The target is a bacterial ketohydroxyglutarate aldolase.

Target sequence: MEQIIVTIDEQHLADIQTVANNLQFLGMTVDNILSVSGIITGSAPRSLIPSLKAVPGVLDVEEDKEMRAI

Starting nanobody, numbered sequentially along the chain like the target: QVQLVESVGGLVQPGDSLRLSCAASGPTSSIFAMAWFRQVPGKEREFVSHILWDGITGYADSVEGRFTISRDSAKRTVYLQMNTLAPEDTAAYYCAAPYRLSKDPDSPKFGQSWGQGTLVTVSS

Predicted structure:
Amino acid sequence: MEQIIVTIDEQHLADIQTVANNLQFLGMTVDNILSVSGIITGSAPRSLIPSLKAVPGVLDVEEDKEMRAI
Amino acid sequence: QVQLVESVGGLVQPGDSLRLSCAASGPTSSIFAMAWFRQVPGKEREFVSHILWDGITGYADSVEGRFTISRDSAKRTVYLQMNTLAPEDTAAYYCAAPYRLSKDPDSPKFGQSWGQGTLVTVSS
């Protein structure tokens, strides 16, 4: 599981909830939906990233490699 | 409205294989992917696998290497080949179609295009 940041293209900002639902449909765990900035954050196996990039309305998918203390 | 019909499941032993199918009918022209989910009673539904219309596949970590998703593009049928089954794989398996835009006249409100569910039981 990798922490990921999904960026939504401008044309789909009004549909961000639907884009988030389709990310979940493809196996992403969605943690936050930032409607104003067009950002969806969460986690997914690294192997799913090519599929998540193909969801309609997704501009890009980036890994967030932050290290956190337990 | 898109209709999804799943094959019959089964009762199998650990280590066995089973193949599920899901046939889509109706207005399927905007389906960009199909997926399998599963649900153990008392738990939330979990993602299993997906296949995009261009052939890209994805798997949950718990099934990768054991399960294979495929499709027959001529029939709009998706298959899930489940190998090396374990008791942890016991669940109701559902096929699903993607969510549509909220204003799309062919979409249910929250992407409620699901099959009826098929039970797979793995016991010794």
């Amino acid at each position: 599981m990798e922490q990921i940041i999904v960026t939504i293209d401008e044309q789909h900002l009004a549909d961000i909830q639907t884009v988030a639902n389709n990310l979940q449909f493809l196996g992403m765990t969605v943690d936050n939906i930032l409607s104003v900035s067009g950002i969806i954050t969460g986690s997914a196996p690294r192997s799913l990233i090519p599929s998540l990039k193909a969801v309609p309305g997704v501009l890009d998918v980036e890994e967030d490699k932050e290290m956190r203390a337990i | 409205q898109v209709q999804l019909v799943e094959s019959v499941g089964g009762l199998v032993q650990p280590g066995d294989s089973l193949r599920l199918s899901c046939a889509a009918s109706g207005p399927t022209s905007s389906i960009f992917a199909m997926a399998w989910f599963r649900q153990v009673p008392g738990k939330e539904r979990e993602f299993v696998s997906h296949i995009l219309w261009d052939g890209i596949t994805g798997y949950a970590d718990s099934v990768e290497g054991r399960f294979t998703i495929s499709r027959d593009s001529a029939k709009r049928t998706v298959y899930l080949q489940m190998n090396t089954l374990a008791p942890e794989d016991t669940a109701a398996y559902y096929c699903a179609a993607p969510y549509r835009l909220s204003k799309d006249p062919d979409s249910p409100k929250f992407g409620q295009s699901w099959g009826q569910g098929t039970l797979v039981t793995v016991s010794s």

All structures and binding outcomes here are predictions drawn from modeled interfaces, not measurements.

## Round 1: positions 33 and 58

The binder mutations Ala33→Val and Gly58→Pro together come out far behind the starting design in the prediction. Ala33, in CDR1, only grazes the target's Phe25 and Leu26, and Gly58, in CDR2, only grazes its Leu48. The variant cannot be placed reliably on the target, and the effects of the two mutations cannot be separated.

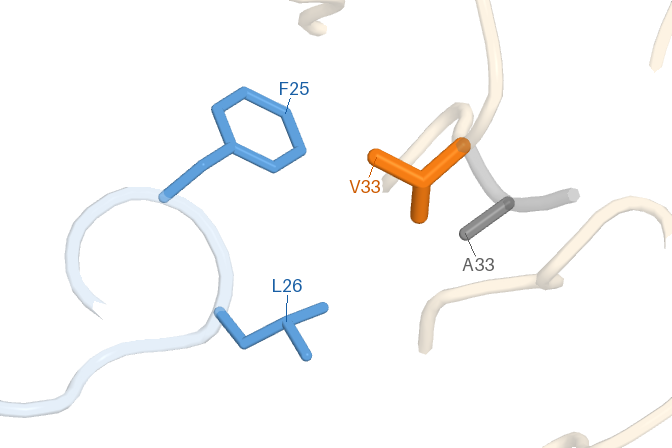
Ala33→Val near the target's Phe25 and Leu26, with the old side chain in gray, the new one in orange and target residues in blue. Each close-up shows one of several predicted models, with close polar atoms joined by dashes; the text goes by what most predictions agree on, which may be fewer bonds.

## Round 2: position 58

Gly58→Ala alone also falls far behind in the prediction. The added methyl group rests against the target's Leu48, and binder Ile56 reaches target Pro50, but framework Asp61 loses target Pro45. Even a small side chain may crowd this site or restrict a backbone shape that glycine allows.

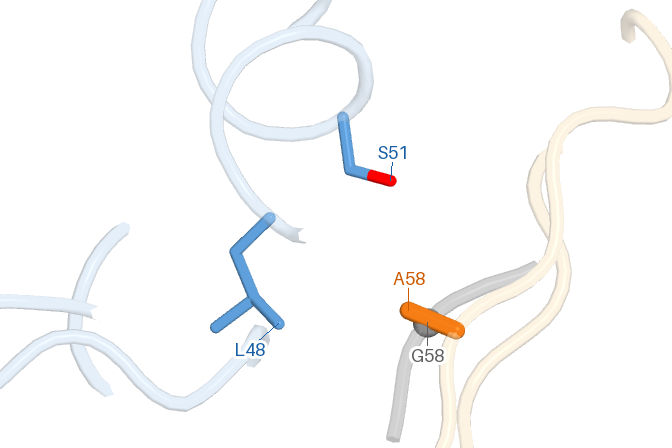
Gly58→Ala with the target's Leu48 and Ser51.

## Round 3: positions 96 and 99

With Ala96→Leu and Tyr99→His, both in CDR3, the prediction puts the variant far behind. In the starting design, Ala96 lies against the target's Phe25, while Tyr99 contacts its Asn21 and makes a backbone hydrogen bond to its Asn22. No dependable pose emerges for the variant, and either mutation could be responsible.

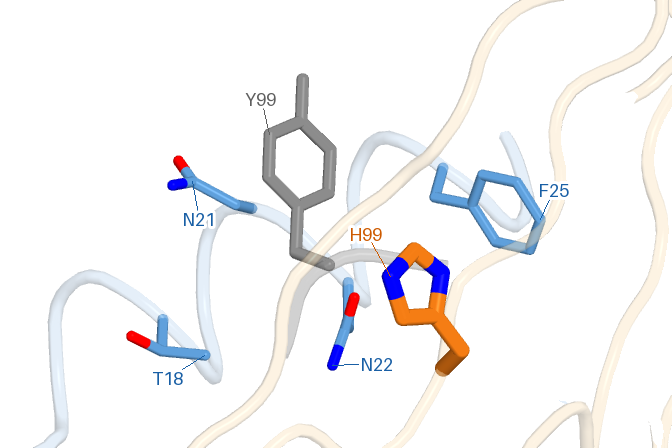
Tyr99→His, with the variant laid onto the earlier design's pose, near the target's Thr18, Asn21, Asn22 and Phe25.

## Round 4: position 58

Gly58→Val comes out far behind in the prediction. Valine meets the target's Leu48 and binder Leu101 gains target Pro56, but binder Leu52 loses target Leu26 and binder Asp61 again loses target Pro45. Filling this space appears to unsettle neighboring contacts. The starting design remains the current lead.

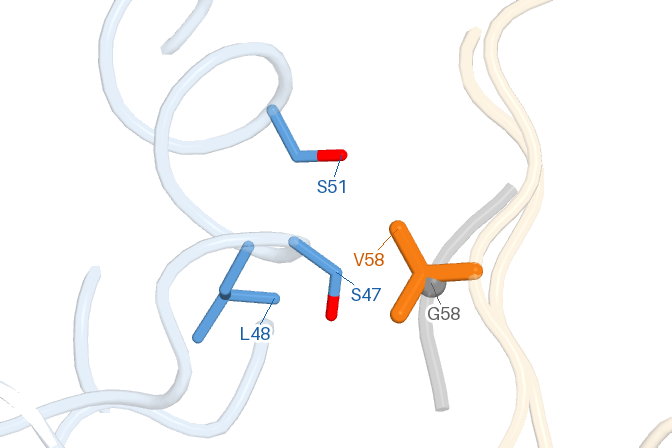
Gly58→Val with the target's Ser47, Leu48 and Ser51.

## Round 5: position 110

Phe110→Met, in CDR3, comes out ahead in the prediction and becomes the current lead. Phenylalanine has no consistent target contact, whereas methionine settles against the target's Asn22 and Pro56, perhaps because its flexible chain fits where a rigid ring does not.

The pose also shifts. Binder Phe47 gains target Leu48, binder Asp61 hydrogen-bonds to the backbone of target Met1, and the backbone of binder Asp106 bonds to target His12. Binder Phe32, Ala35 and Tyr99 give up their packing with target Asn22, Phe25 and Asn21, respectively.

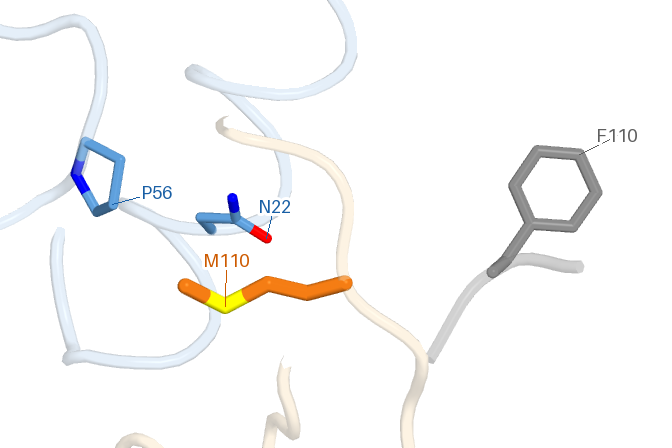
Phe110→Met, with the old binder laid onto the new pose, beside the target's Asn22 and Pro56.

## Round 6: position 106

Asp106→Arg comes out level with the current lead in the prediction and is not kept. Both residues at this CDR3 position hydrogen-bond to the target's His12 through their backbone, which probably explains why reversing the charge matters so little.

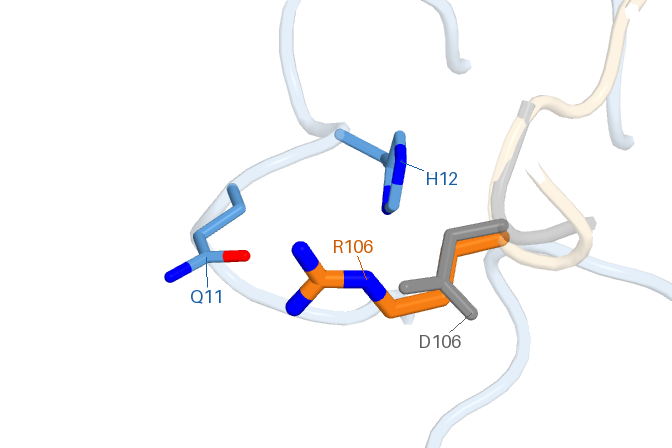
Asp106→Arg near the target's Gln11 and His12.

## Round 7: positions 56 and 108

Ile56→Lys and Pro108→Thr together move ahead in the prediction, and both are carried forward. In CDR2, isoleucine contacts the target's Ser51, while lysine lies against its Pro50 instead. In CDR3, threonine keeps proline's packing with the target's His12, Asp15, Val19 and Pro56, along with the backbone hydrogen bond to its Asn22.

Threonine also adds a hydrogen bond to target Asp15, whose carboxylate is a natural partner for a hydroxyl group. That bond may contribute, but neither mutation is tested alone.

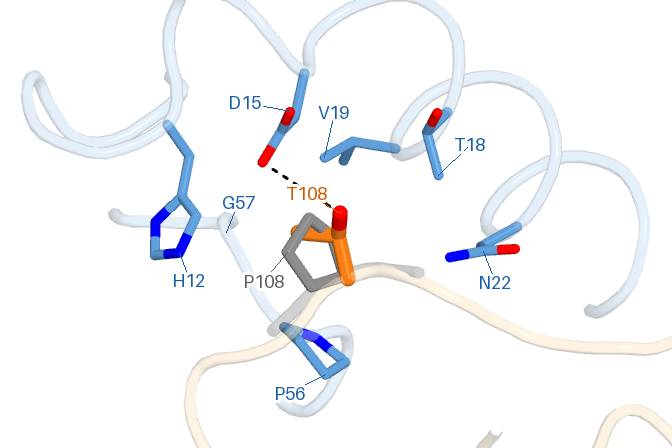
Pro108→Thr among the target's His12, Asp15, Thr18, Val19, Asn22, Pro56 and Gly57.

## Round 8: position 96

Ala96→Ser drops far behind the current lead in the prediction. Alanine's methyl group sits against the target's Phe25, and with serine the model finds no reliable pose. Together with the leucine variant of round 3, this suggests a snug, nonpolar site, although only serine is tested in isolation.

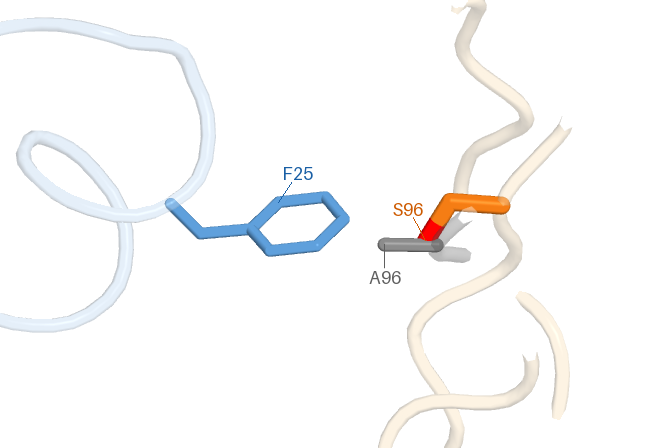
Ala96→Ser beside the target's Phe25.

## Round 9: position 59

The prediction shows essentially no change for Tyr59→Leu, in CDR2, so tyrosine stays. The hydrogen bond to the target's Ser47 comes from the binder's backbone and survives the exchange. The aromatic ring seems to add little.

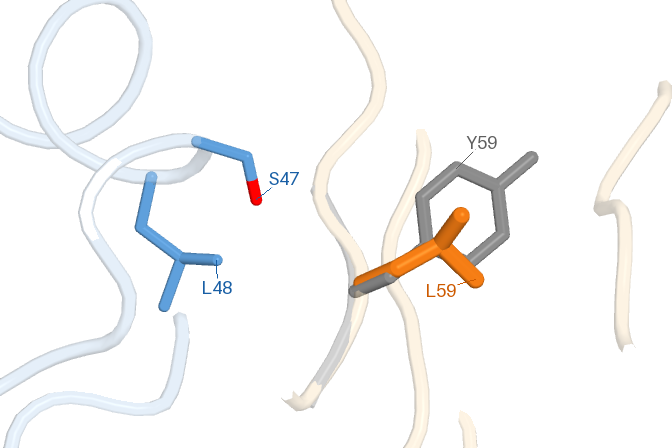
Tyr59→Leu near the target's Ser47 and Leu48.

## Round 10: position 58

Gly58→Leu lands far behind in the prediction. In the current lead, glycine just brushes the target's Ser47 and Leu48, and the leucine variant yields no trustworthy pose. The mutations adopted so far do not appear to have made room for a side chain here.

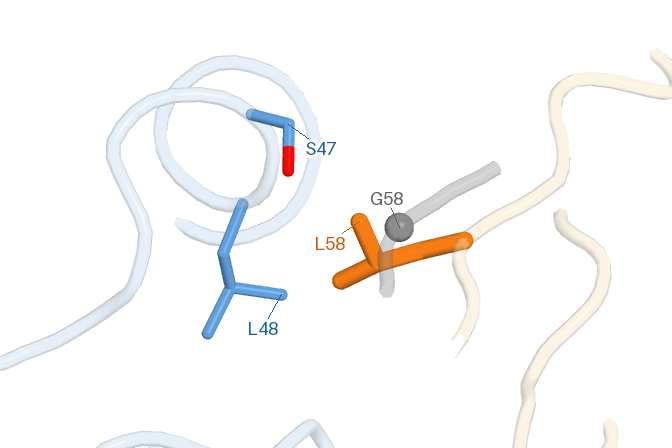
Gly58→Leu with the target's Ser47 and Leu48.

## Round 11: position 98

Pro98→Leu, in CDR3, comes out ahead in the prediction and joins the current lead. Proline contacts the target's Phe25, and leucine keeps that contact while extending to its Asn22. Binder Ala35 also regains target Phe25. The longer hydrophobic side chain probably covers this face of the target helix more fully.

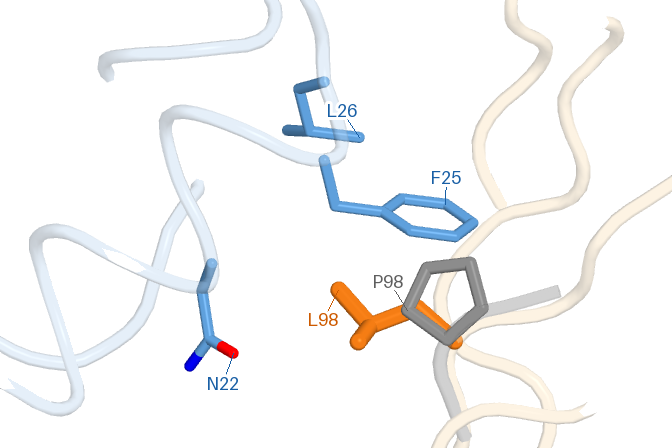
Pro98→Leu beside the target's Asn22, Phe25 and Leu26.

## Round 12: position 107

Ser107→Trp is neither ahead nor behind in the prediction and is set aside. Both residues make only glancing contact with the target's Pro56, so the large ring at this CDR3 position finds little to engage. Binder Met110 loses target Asn22 without an evident cost.

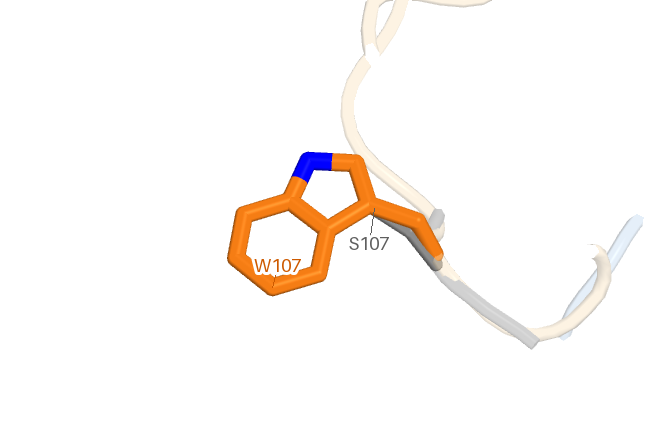
Ser107→Trp, with no target residue close enough to be drawn.

## Round 13: position 105

Pro105→Val, also in CDR3, ties with the current lead in the prediction and is not adopted. Valine, like proline, only skims the target's Pro56, consistent with a position at the margin of the interface.

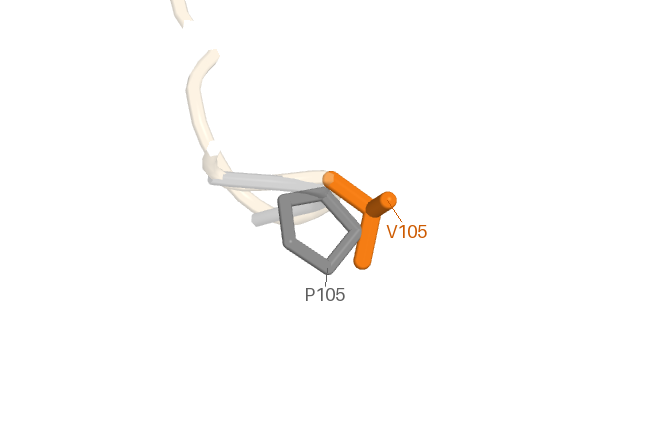
Pro105→Val, with no target residue near enough to appear.

## Round 14: position 110

Met110→Gly leaves the design far behind in the prediction. Without the side chain, the packing against the target's Asn22 and Pro56 disappears. Binder His50 also loses target Leu48, and the backbone hydrogen bonds from binder Tyr59 to target Ser47 and from binder Thr108 to target Asn22 are gone. A new contact between binder Phe32 and target Ala54 does not compensate.

Since neither glycine nor phenylalanine engages the target steadily here, methionine's fit seems to help hold the wider interface in place.

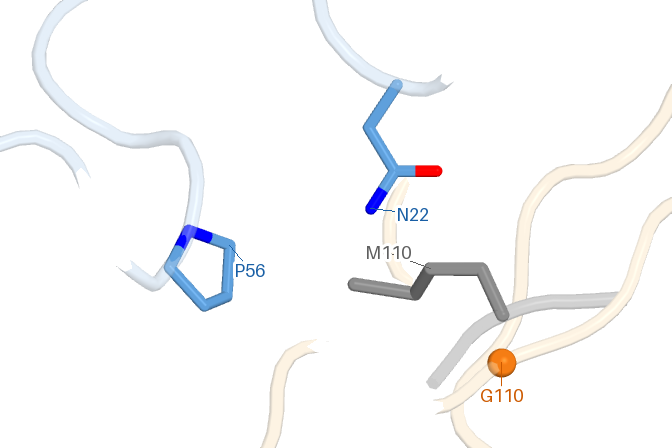
Met110→Gly beside the target's Asn22 and Pro56.

## Round 15: positions 52 and 107

The pair Leu52→Asn and Ser107→Asn comes out far behind in the prediction. In CDR2, leucine packs against the target's Leu26 and Ser51, whereas asparagine offers only a hydrogen bond to that serine. Binder position 107 stays at the fringe of target Pro56. Because it tolerates tryptophan, the lost hydrophobic packing at position 52 is the likelier cause, though this is not isolated.

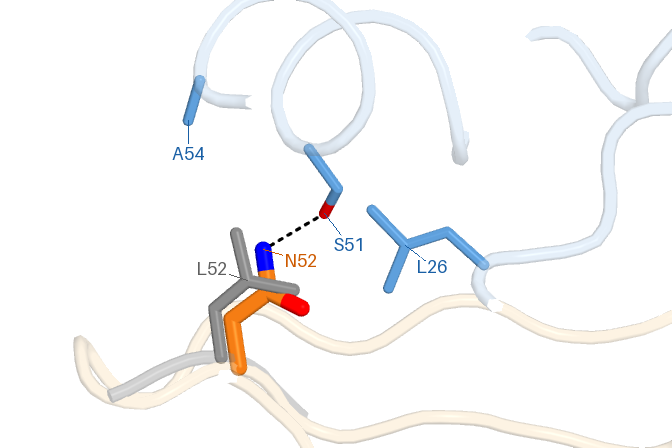
Leu52→Asn with the target's Leu26, Ser51 and Ala54.

## Round 16: position 59

Tyr59→Leu, now in a binder carrying Leu98, again comes out even in the prediction and is not kept. This time the backbone hydrogen bond to the target's Ser47 is lost, and leucine only brushes its Pro45, Ser47 and Leu48. That bond therefore appears dispensable on its own.

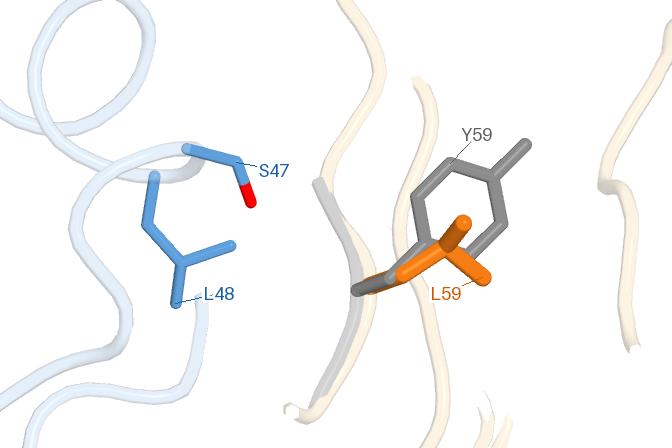
Tyr59→Leu alongside the target's Ser47 and Leu48.

## Round 17: positions 106 and 108

Asp106→Leu with Thr108→His comes out behind in the prediction. Leu106 lacks the backbone hydrogen bond to the target's His12. His108 retains the bonds to target Asp15 and Asn22 and adds one to the backbone of target Gly57, while its packing moves from Asp15 to Gly57.

Elsewhere, binder Phe32 loses target Val55, binder His50 loses target Leu48, and binder Tyr59 loses its bond to target Ser47. The bulkier histidine may displace the binder, but the leucine could equally contribute.

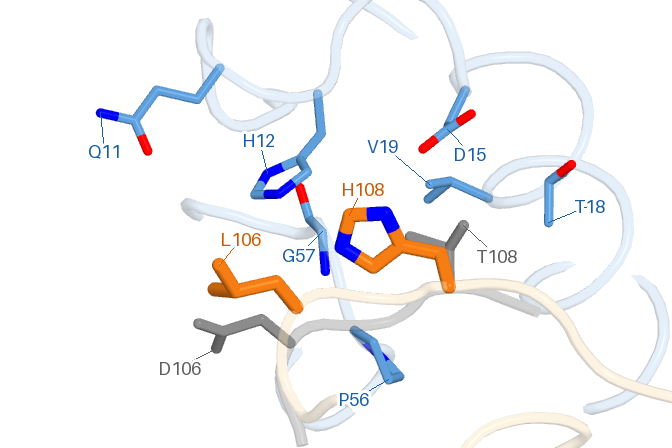
Thr108→His and Asp106→Leu with the target's Gln11, His12, Asp15, Thr18, Val19, Pro56 and Gly57.

## Round 18: position 98

For Leu98→Met the prediction is about unchanged, and leucine is retained. Methionine makes the same contacts with the target's Asn22 and Phe25, suggesting that the site needs hydrophobic reach more than one exact shape.

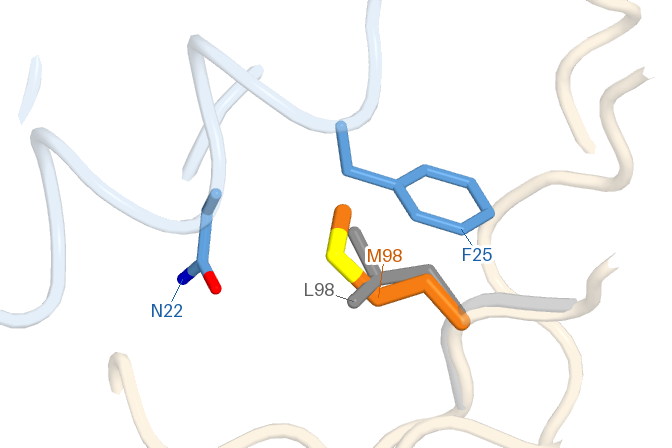
Leu98→Met beside the target's Asn22 and Phe25.

## Round 19: position 58

Gly58→Trp comes out far behind in the prediction. Where glycine hardly meets the target, tryptophan lies against its Pro45, Ser47 and Leu48 and hydrogen-bonds to Ser47. Binder Phe32 also gains target Ala54. However, binder Phe47 and His50 both lose target Leu48, and His50 loses its packing with target Ser51. The ring seems to make its contacts at its neighbors' expense.

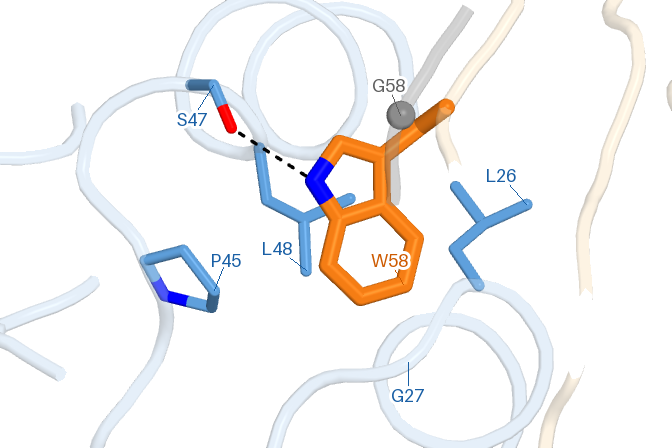
Gly58→Trp among the target's Leu26, Gly27, Pro45, Ser47 and Leu48.

## The final design

The best design is the lead from round 11, carrying Ile56→Lys, Pro98→Leu, Pro108→Thr and Phe110→Met. It comes out far ahead of the starting design in the prediction, and its interface is modeled with confidence.

Final sequence: QVQLVESVGGLVQPGDSLRLSCAASGPTSSIFAMAWFRQVPGKEREFVSHILWDGKTGYADSVEGRFTISRDSAKRTVYLQMNTLAPEDTAAYYCAALYRLSKDPDSTKMGQSWGQGTLVTVSS

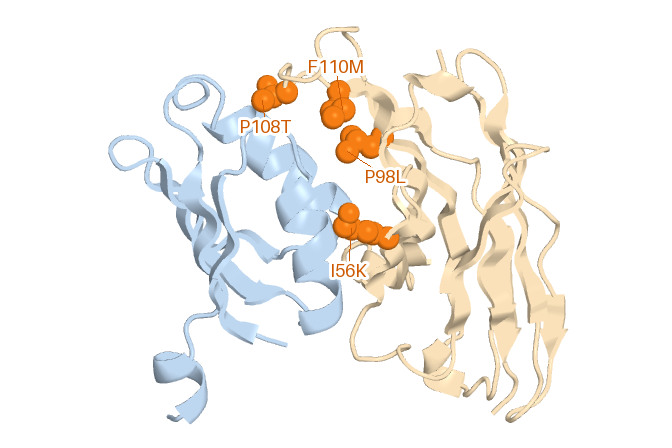
The whole final complex, with the target in pale blue, the binder in pale orange and side chains that differ from the start as orange spheres.

## What the predictions favor

The predictions favor nonpolar cover for the target's Phe25 and Leu26. Binder Ala35, Phe37, Ala96 and Leu98 surround Phe25, joined by Gln112. Position 96 does best as alanine, while position 98 takes leucine or methionine. Binder Phe47, His50 and Leu52 cover target Leu26, with His50 hydrogen-bonding to its backbone and to target Ser51.

Around the target's Asn22 and Pro56, the predictions prefer flexible methionine at binder position 110 to phenylalanine or glycine. A compact threonine at 108, able to bond to target Asp15, is favored in combination with Lys56 against target Pro50.

The clearest thing to avoid is a side chain at binder position 58, where every replacement for glycine falls far behind in the prediction, even when it adds contacts. Polar residues at 96, and probably at 52, are also disfavored. Single mutations at binder positions 59, 105, 106 and 107, which meet the target through the backbone or only marginally, make little predicted difference.